The starting design is an antibody Fv that sits against the ribonuclease VapC, with heavy-chain CDR-H3 laid along the target's helices and the neighbouring loops gathered around it. Every structure and every judgement of binding here comes from computation, and none from measurement.

Target: MSVLVDTSVWVDHFRRPLPALIQLLRSDNVLTHPLVMLELACGTPPEPRARTLGDLALLRQTRLAMPGEVADWIERERLYGRGCGAVDCSLLASVLLTASTRLWTRDRRLAELAEQFGVHYVPPDLP

Starting design: VH: QVQLQESGAGLVKPSETLSLTCGVAGGSIYDNWWSWIRQPPGKGLEWIGEIWFSGSTNYNPSLKSRVTISVDTSKSQFSLKLSSVTAADTAVYYCARSEIGLYGIEGFLYWGQGTLVTVSS VL: DIQMTQSPSILSASVGDRVTITCRASQSIGDFLAWYQQKPGKAPTLVIYDATTLQSGVPSRFSGTESGTEFTLTISSLQPDDFATYYCQQNYDPPLTFGQGTKLEIK

In silico complex, binder last:
Amino acid sequence: MSVLVDTSVWVDHFRRPLPALIQLLRSDNVLTHPLVMLELACGTPPEPRARTLGDLALLRQTRLAMPGEVADWIERERLYGRGCGAVDCSLLASVLLTASTRLWTRDRRLAELAEQFGVHYVPPDLP
Amino acid sequence: QVQLQESGAGLVKPSETLSLTCGVAGGSIYDNWWSWIRQPPGKGLEWIGEIWFSGSTNYNPSLKSRVTISVDTSKSQFSLKLSSVTAADTAVYYCARSEIGLYGIEGFLYWGQGTLVTVSS
Amino acid sequence: DIQMTQSPSILSASVGDRVTITCRASQSIGDFLAWYQQKPGKAPTLVIYDATTLQSGVPSRFSGTESGTEFTLTISSLQPDDFATYYCQQNYDPPLTFGQGTKLEIK
């Protein structure tokens, strides 16, 4: 089982390491996504920026839902107007295309959508 | 490339407040935990505490009642105040940046030169 | 608080010797351990982080090991520049704590 870790979780981890994320990293169960990478690049990841972003880029990726596929999915599932943006929908759609994969997020609205589609990751309580 | 420099008074009277400032150049104040560490002459290193750019702090419990660390992001500086000093607080004081990798905090790569603060009447 | 116990306190050695410094944590800290070198009148410099990873620019004669709560710093062939004081430090949980130091001096 693999986990797509979104930007909100990475930001928390960099401030104070999350034991559950460390375990997933060591078992090679963390996936990345180009939009997560882009959001992190727009922020202040730990310096040196090139090292942090380069290390993240070595992680495996989900399957990528194309913009047209995400748009069709939003219409079909009536996800518009619910407070989740294009990035959130793209991440969730990409997780749904990827076998045995869940989404870890600190964003309440995205977590609720992930739970609706049965792919919300709830980290274990580790010491 | 990242450079840290301590400044402040090198002599402090007993019972008064030790006050130091660390200037950060060549890097961002926003990206890492910033620490104060001290070393009494001929002795080992003692971590005093740390601050995140938001103002969130962690302090060494042995000093917590006397320590205040603050940050001024507009000046790229963070500061130490240690109240009610005694001769036991005589030490070289360093500022340092914690490095952060994917797995967590790695250690202090960038240190200031250190400044000796002597507590004496 | 996590106590870091370092041994020996003083180590006398000759150029070319293989030396090992040991650090033990009072509880499990995973690999959140750093080693520093400090010369008189200077700030410490990072040698090893994550227990076994060499900091960029550190000579390959330095190495670190981890076994449970016991950590070692080894210098495989001692050079004149390596005579200094060495500290271990845990990064697992605040308060961040250092070992007492090992002075590596010329025999």
């Amino acid at each position: 089982m693999s986990v797509l870790v979104d930007t909100s979780v990475w930001v928390d981890h960099f401030r104070r390491p999350l034991p559950a994320l460390i375990q997933l990293l060591r078992s090679d169960n963390v996936l990345t996504h180009p939009l997560v990478m882009l959001e992190l690049a727009c922020g202040t990841p730990p310096e040196p920026r090139a090292r942090t972003l380069g290390d993240l880029a070595l992680l495996r990726q989900t399957r990528l839902a194309m913009p047209g596929e995400v748009a069709d999915w939003i219409e079909r599932e009536r996800l518009y107007g619910r407070g989740c943006g294009a990035v959130d929908c793209s991440l969730l759609a990409s997780v749904l295309l990827t076998a045995s994969t869940r989404l870890w997020t600190r964003d309440r609205r995205l977590a609720e959508l992930a739970e609706q589609f049965g792919v919300h990751y709830v980290p274990p309580d580790l010491p | 490339q990242v450079q840290l420099q301590e400044s402040g008074a090198g002599l402090v009277k007993p019972s008064e407040t030790l006050s130091l400032t660390c200037g950060v150049a060549g890097g961002s104040i926003y990206d890492n935990w910033w620490s104060w560490i001290r070393q009494p002459p001929g002795k080992g290193l003692e971590w005093i505490g740390e601050i995140w750019f938001s103002g969130s702090t962690n302090y060494n419990p042995s000093l917590k009642s006397r320590v205040t660390i603050s940050v001024d992001t507009s000046k790229s500086q963070f500061s130490l105040k240690l109240s009610s000093v005694t001769a036991a607080d005589t030490a070289v004081y360093y500022c340092a940046r914690s490095e952060i990798g994917l797995y967590g905090i790695e250690g202090f790569l960038y240190w200031g030169q250190g400044t000796l603060v002597t507590v004496s009447s | 608080d996590i106590q870091m116990t370092q041994s020996p306190s003083i180590l006398s050695a000759s150029v070319g010797d293989r030396v090992t410094i040991t650090c033990r944590a009072s509880q499990s800290i995973g690999d959140f351990l750093a080693w520093y070198q400090q010369k008189p009148g200077k700030a410490p410099t990072l040698v090893i982080y994550d227990a076994t990873t060499l900091q960029s620019g550190v000579p390959s004669r330095f190495s670190g090991t981890e076994s449970g709560t016991e950590f070692t710093l080894t210098i495989s062939s001692l050079q004149p520049d390596d005579f200094a004081t060495y500290y271990c430090q845990q990064n697992y949980d605040p308060p961040l704590t250092f070992g007492q130091g090992t002075k590596l001096e010329i025999k």

Numbering runs sequentially along each chain rather than by an antibody scheme. Heavy-chain I100, L102 and Y103 cover a largely hydrophobic surface that includes target F14, L25, P46 and L56. Around it lie charged residues: target R15 meets heavy-chain W33, W52 and S56, target E47 and R51 pair with heavy-chain R97 and E106, and target R26 pairs with light-chain D31. Each mutant is made from, and compared with, the best design so far, called the parent sequence.

For heavy-chain S54D + light-chain G30L, the model expects binding to rise. Neither original residue holds a steady contact. In CDR-H2, D54 now forms a salt bridge with target R15, while L30 in CDR-L1 lays a hydrophobic side chain against target I22. Light-chain P94 also gains contact with target R16. Either substitution could be responsible, and both enter the parent sequence.

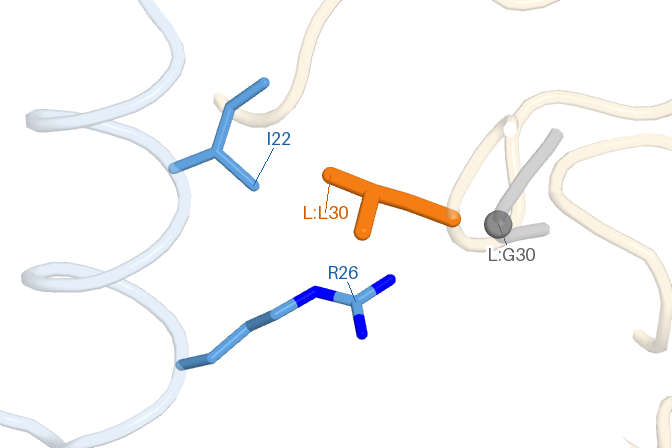
Light-chain G30L near target I22 and R26, with the old side chain in gray, the new in orange and target residues in blue. Here and below, any dashes link polar atoms that lie close in one sampled model; some don't hold up in repeat predictions, and the text doesn't count them.

Heavy-chain S56Y + light-chain L30F appears to compromise predicted binding. In CDR-H2, tyrosine trades serine's hydrogen bond to target R15 for packing. Phenylalanine gives up leucine's contact with target I22 and only grazes Q23 and P127. These losses may outweigh a new hydrogen bond from light-chain Y92 to the target's P127 backbone, and the pair is dropped.

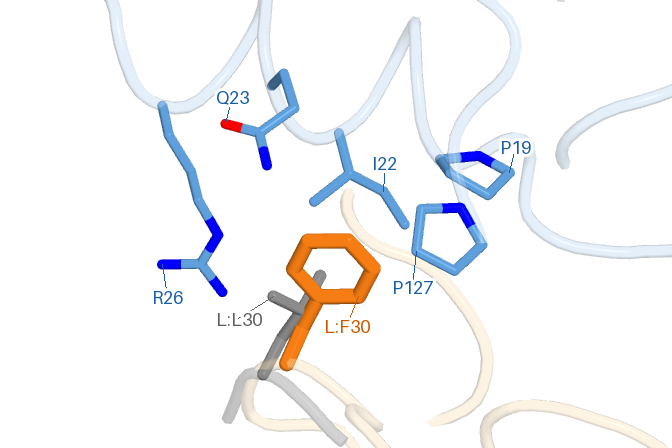
Light-chain L30F near target P19, I22, Q23, R26 and P127.

Heavy-chain E99H gives a predicted loss of affinity. This CDR-H3 glutamate scarcely reaches target E47, whereas histidine hydrogen-bonds to the E47 backbone and to R51. Light-chain Y92 also engages target P127. However, heavy-chain I100 loses its backbone hydrogen bond to target R51, and heavy-chain Y103 leaves target R26, suggesting that the new bonds unsettle the rest of the loop. E99 stays.

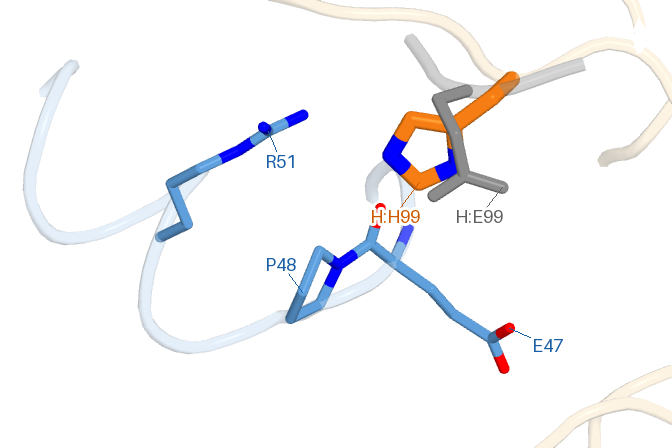
Heavy-chain E99H near target E47, P48 and R51.

Next to the parent sequence, heavy-chain D31Y + I100T is predicted to bind worse. In CDR-H1, tyrosine turns a glancing contact into packing against target T44. Threonine still meets target F14 and P46, but the backbone hydrogen bond to R51 disappears. A smaller, polar side chain probably suits this nonpolar patch less well, although the two effects cannot be separated. Neither substitution is kept.

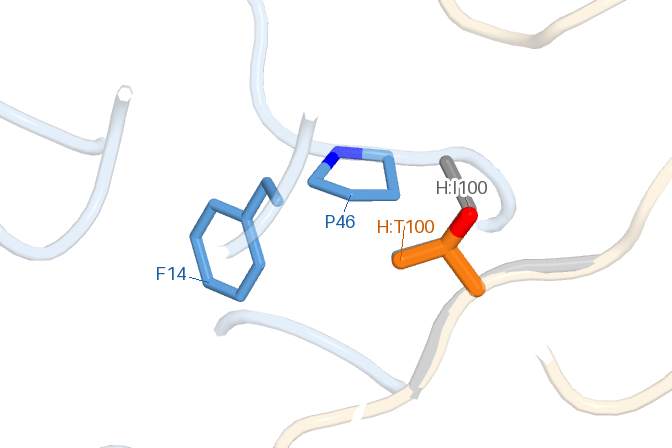
Heavy-chain I100T near target F14 and P46.

Heavy-chain S56D + L102P is flagged for a large loss of predicted affinity. In the parent, S56 hydrogen-bonds to target R15, while L102 nestles among target W10, F14, D55 and L56 and bonds through its backbone to H13. The mutant cannot be placed reliably on the target, so its contacts are unknown. Proline, which constrains the backbone and lacks an amide hydrogen, is a plausible but unproven cause. The parent stands.

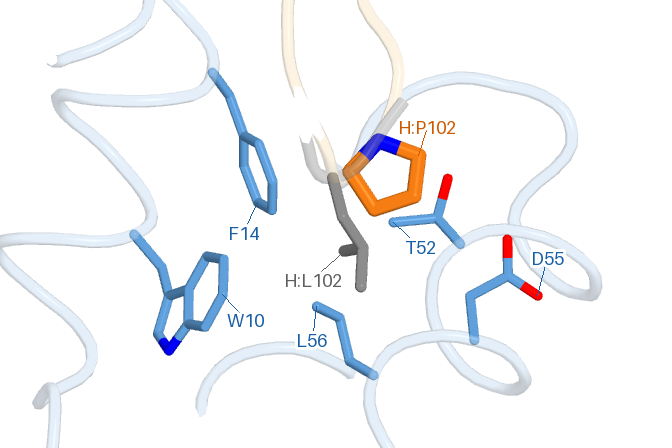
Heavy-chain L102P with target W10, F14, T52, D55 and L56.

When heavy-chain L102F alone modifies the binder, its computed affinity falls sharply. The ring keeps most of leucine's partners and adds target L25 and L59, but loses F14. Heavy-chain S28 and I100 lose their backbone hydrogen bonds and Y103 leaves target R26, although heavy-chain W33 gains target R16. The larger side chain seems to fit only by shifting its surroundings, and leucine is retained.

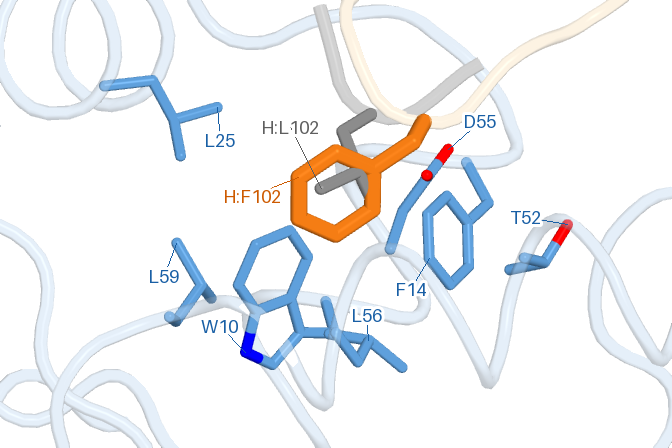
Heavy-chain L102F among target W10, F14, L25, D55, L56 and L59.

For light-chain D31S + F32L, the model expects binding to rise substantially. Serine gives up the salt bridge and packing with target R26, which it now only brushes. Leucine rests on target P17, whereas phenylalanine meets I22, and heavy-chain L102 loses contact with target F14. The contacts do not explain so large a gain, though smaller residues may let CDR-L1 settle more easily. Both substitutions are carried forward.

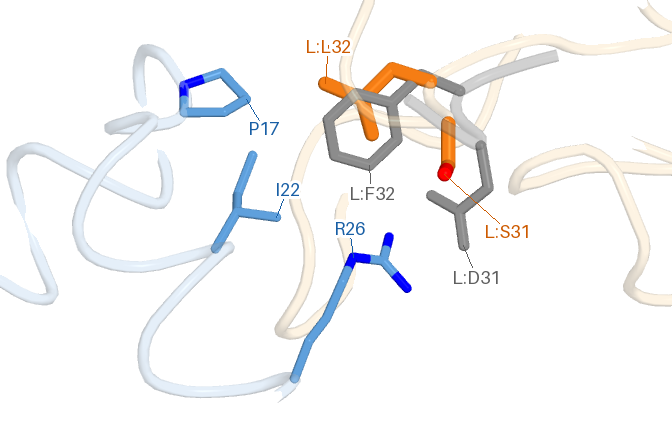
Light-chain D31S + F32L near target P17, I22 and R26.

Heavy-chain D31G appears to boost predicted binding. In the current parent, the aspartate packs against target T44 and hydrogen-bonds to it, while glycine merely skims T44 to P46. Its neighbours take over: heavy-chain Y30 meets target T44, and N32 bonds to the target's E47 backbone. Heavy-chain L102 regains target F14, though I100 loses its bond to target R51. Removing the side chain may give CDR-H1 room to reseat, and glycine joins the parent sequence.

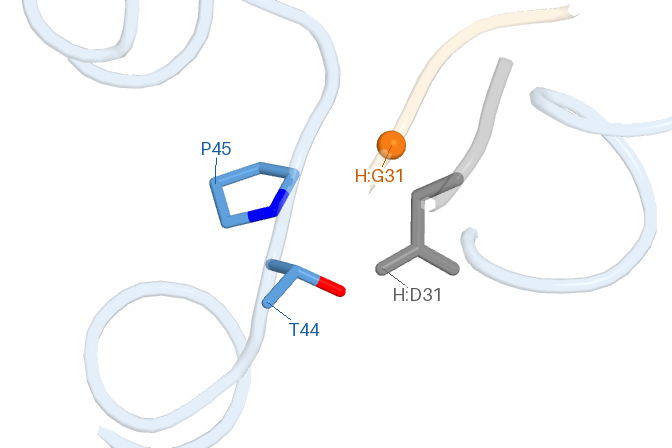
Heavy-chain D31G near target T44 and P45.

Heavy-chain W52Y + light-chain L32Q brings a predicted loss of affinity. Tyrosine still lies against target R15, though with a smaller ring. Glutamine makes only marginal contact with target P17, on which leucine rests, and light-chain L30 loses target I22. Weaker nonpolar packing by CDR-L1 is a reasonable explanation, but the CDR-H2 change may contribute. Both are set aside.

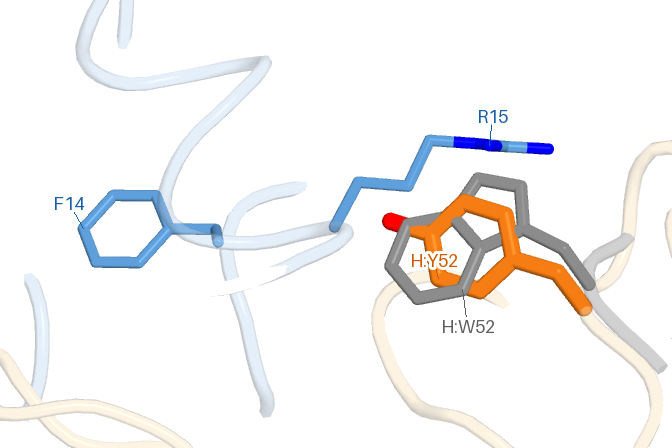
Heavy-chain W52Y near target F14 and R15.

Compared with the parent sequence, heavy-chain Y30H + N32R is modelled to bind far worse. Histidine loses tyrosine's packing against target T44. Arginine keeps the hydrogen bond to the target's E47 backbone but gains no salt bridge from its charge. Heavy-chain S28 and L102 also part from target E47 and F14, respectively, suggesting a disturbance that spreads beyond CDR-H1. The pair is discarded.

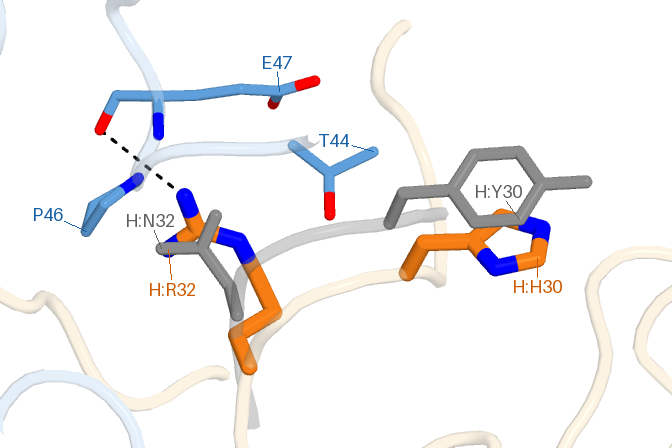
Heavy-chain Y30H + N32R near target T44, P46 and E47.

Light-chain Y49L registers as roughly neutral for predicted affinity. This framework tyrosine only grazes target R51, and leucine makes no steady contact, so there seems little to lose. The parent keeps tyrosine.

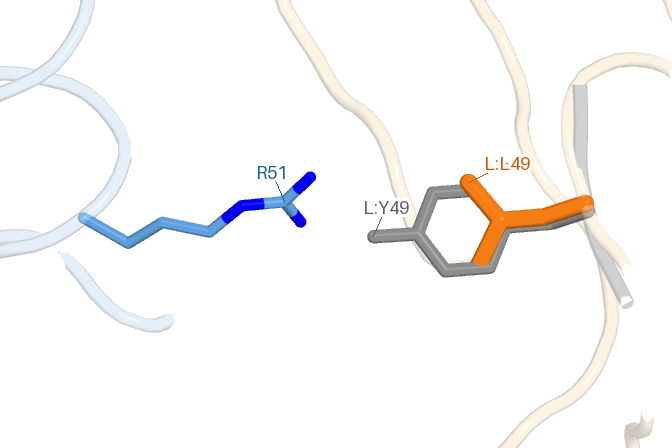
Light-chain Y49L with target R51.

With heavy-chain I100P + Y103L, computed affinity falls steeply. Proline retains target P46 but loses F14, and leucine retains target L25 but loses R26. Heavy-chain L102 exchanges target F14 for L25, and heavy-chain N32 loses its hydrogen bond. The withdrawal of CDR-H3 from F14 may matter, but neither substitution is isolated, and neither is kept.

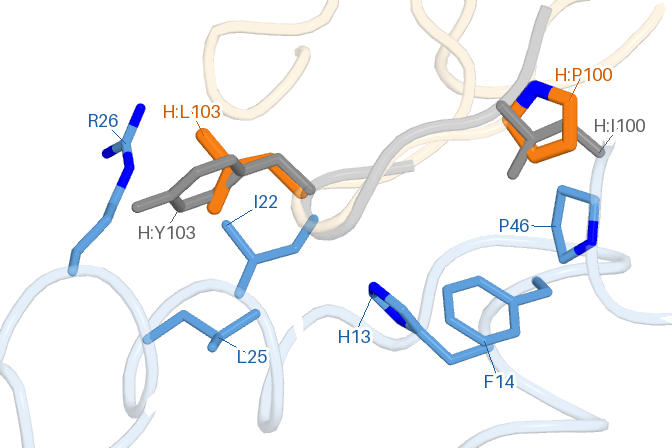
Heavy-chain I100P + Y103L near target F14, L25, R26 and P46.

For heavy-chain S56G, the model expects binding to hold. Serine's hydrogen bond to target R15 gives way to a faint contact. That bond appears dispensable, perhaps because heavy-chain W33, W52 and D54 already hold the arginine. The parent is unchanged.

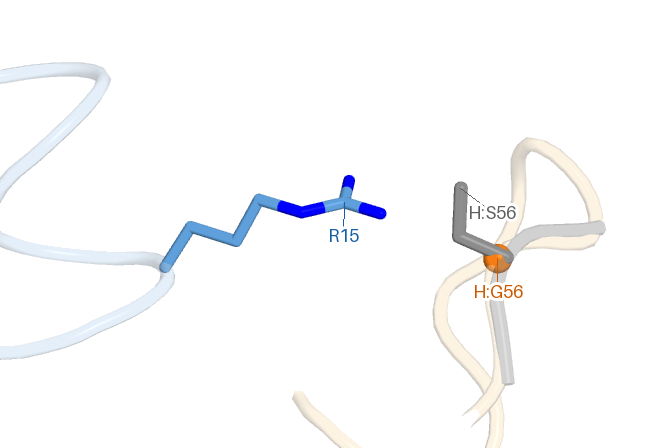
Heavy-chain S56G near target R15.

Heavy-chain W33D appears to weaken predicted binding. This CDR-H1 tryptophan lies against target R15 and hydrogen-bonds to its backbone, whereas aspartate makes no steady contact. Despite its complementary charge, the short acid seems unable to replace the indole's broad surface and hydrogen-bond donor. Tryptophan remains.

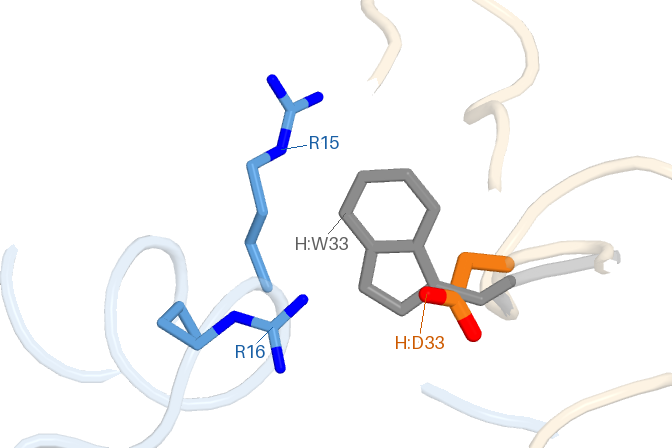
Heavy-chain W33D near target R15 and R16.

Heavy-chain G31T + light-chain L32I yields a predicted loss of affinity. Isoleucine preserves the contact with target P17. Threonine packs against target P46 and E47, but heavy-chain S28 and Y30 lose their own packing on that target loop. This fits the idea that a side chain at heavy-chain position 31 displaces its neighbours, although isoleucine's branching may also cost something. Neither is adopted.

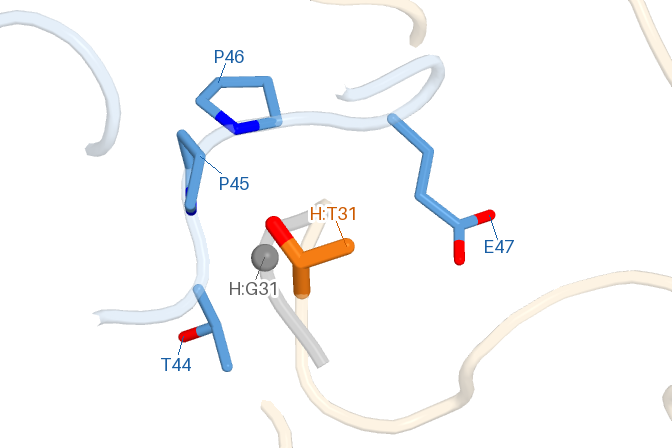
Heavy-chain G31T near target T44, P45, P46 and E47.

Beside the parent sequence, heavy-chain W33E + Y103I is expected to bind worse. Glutamate, though longer than aspartate, also fails to engage target R15. Isoleucine keeps target L25 and R26 and adds a backbone hydrogen bond to H13. The missing tryptophan is therefore the likelier cause, while the effect of Y103I remains unresolved. The parent stands.

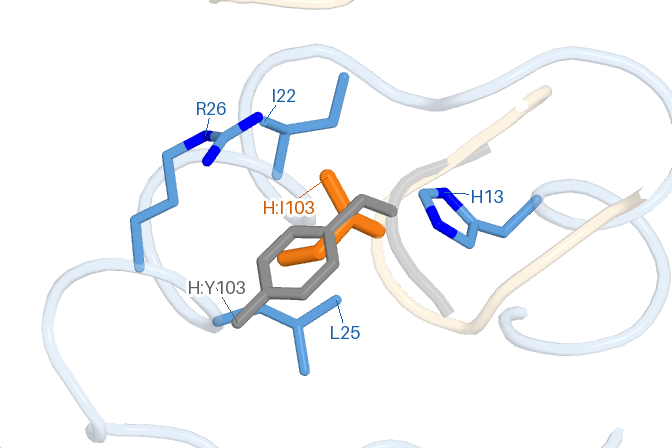
Heavy-chain Y103I near target H13, I22, L25 and R26.

Heavy-chain S28P registers little change in predicted affinity. Proline lies against target E47 as serine does, which suggests that this part of CDR-H1 accepts either. Heavy-chain W33 loses its packing against target R15 without evident net cost, and serine is kept.

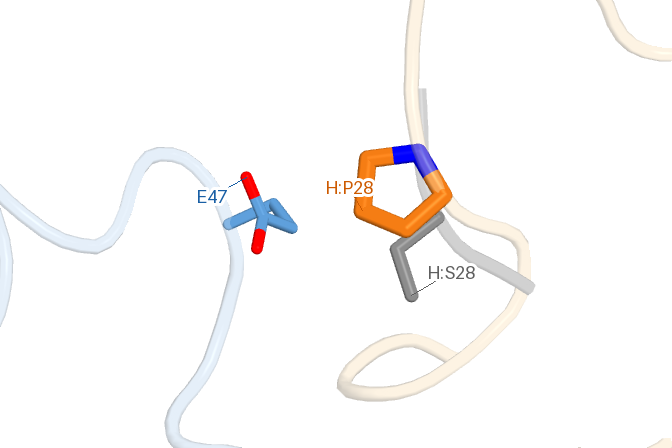
Heavy-chain S28P near target E47.

The best design overall carries heavy-chain D31G + S54D and light-chain G30L + D31S + F32L. Its interface is modelled with confidence, and it is predicted to bind far better than the starting design.

Final design: VH: QVQLQESGAGLVKPSETLSLTCGVAGGSIYGNWWSWIRQPPGKGLEWIGEIWFDGSTNYNPSLKSRVTISVDTSKSQFSLKLSSVTAADTAVYYCARSEIGLYGIEGFLYWGQGTLVTVSS VL: DIQMTQSPSILSASVGDRVTITCRASQSILSLLAWYQQKPGKAPTLVIYDATTLQSGVPSRFSGTESGTEFTLTISSLQPDDFATYYCQQNYDPPLTFGQGTKLEIK

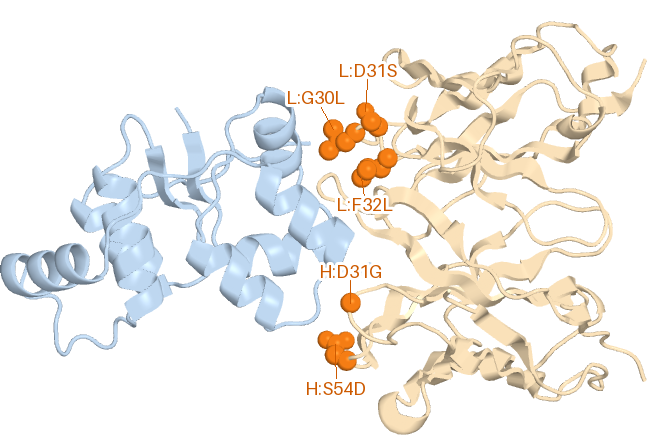
The final complex, with the target in pale blue, the binder in pale orange and side chains that differ from the start as orange spheres.

Against VapC, the predictions favor a hydrophobic centre in heavy-chain CDR-H3: I100 on target F14 and P46, L102 among target W10, F14, D55 and L56, and Y103 across target L25 and R26. Target R15 is best served by heavy-chain W33 and W52 with the acidic D54 alongside, while heavy-chain E50 and E106 pair with target R16 and R51. Along the target loop from T44 to E47, they favor glycine at heavy-chain position 31, leaving Y30 and N32 to make the contacts. In the light chain, they favor leucines at 30 and 32 against target P17, P19 and I22, with serine between them facing target R26, although these preferences rest on paired substitutions.

Heavy-chain positions 28 and 56 and light-chain position 49 tolerate the single substitutions tried. The predictions disfavor, in the heavy chain, phenylalanine at 102, histidine at 99 and acids at 33, and, on evidence from pairs, proline at 100 or 102. Above all, they disfavor side chains that gain contacts of their own while dislodging those of their neighbours.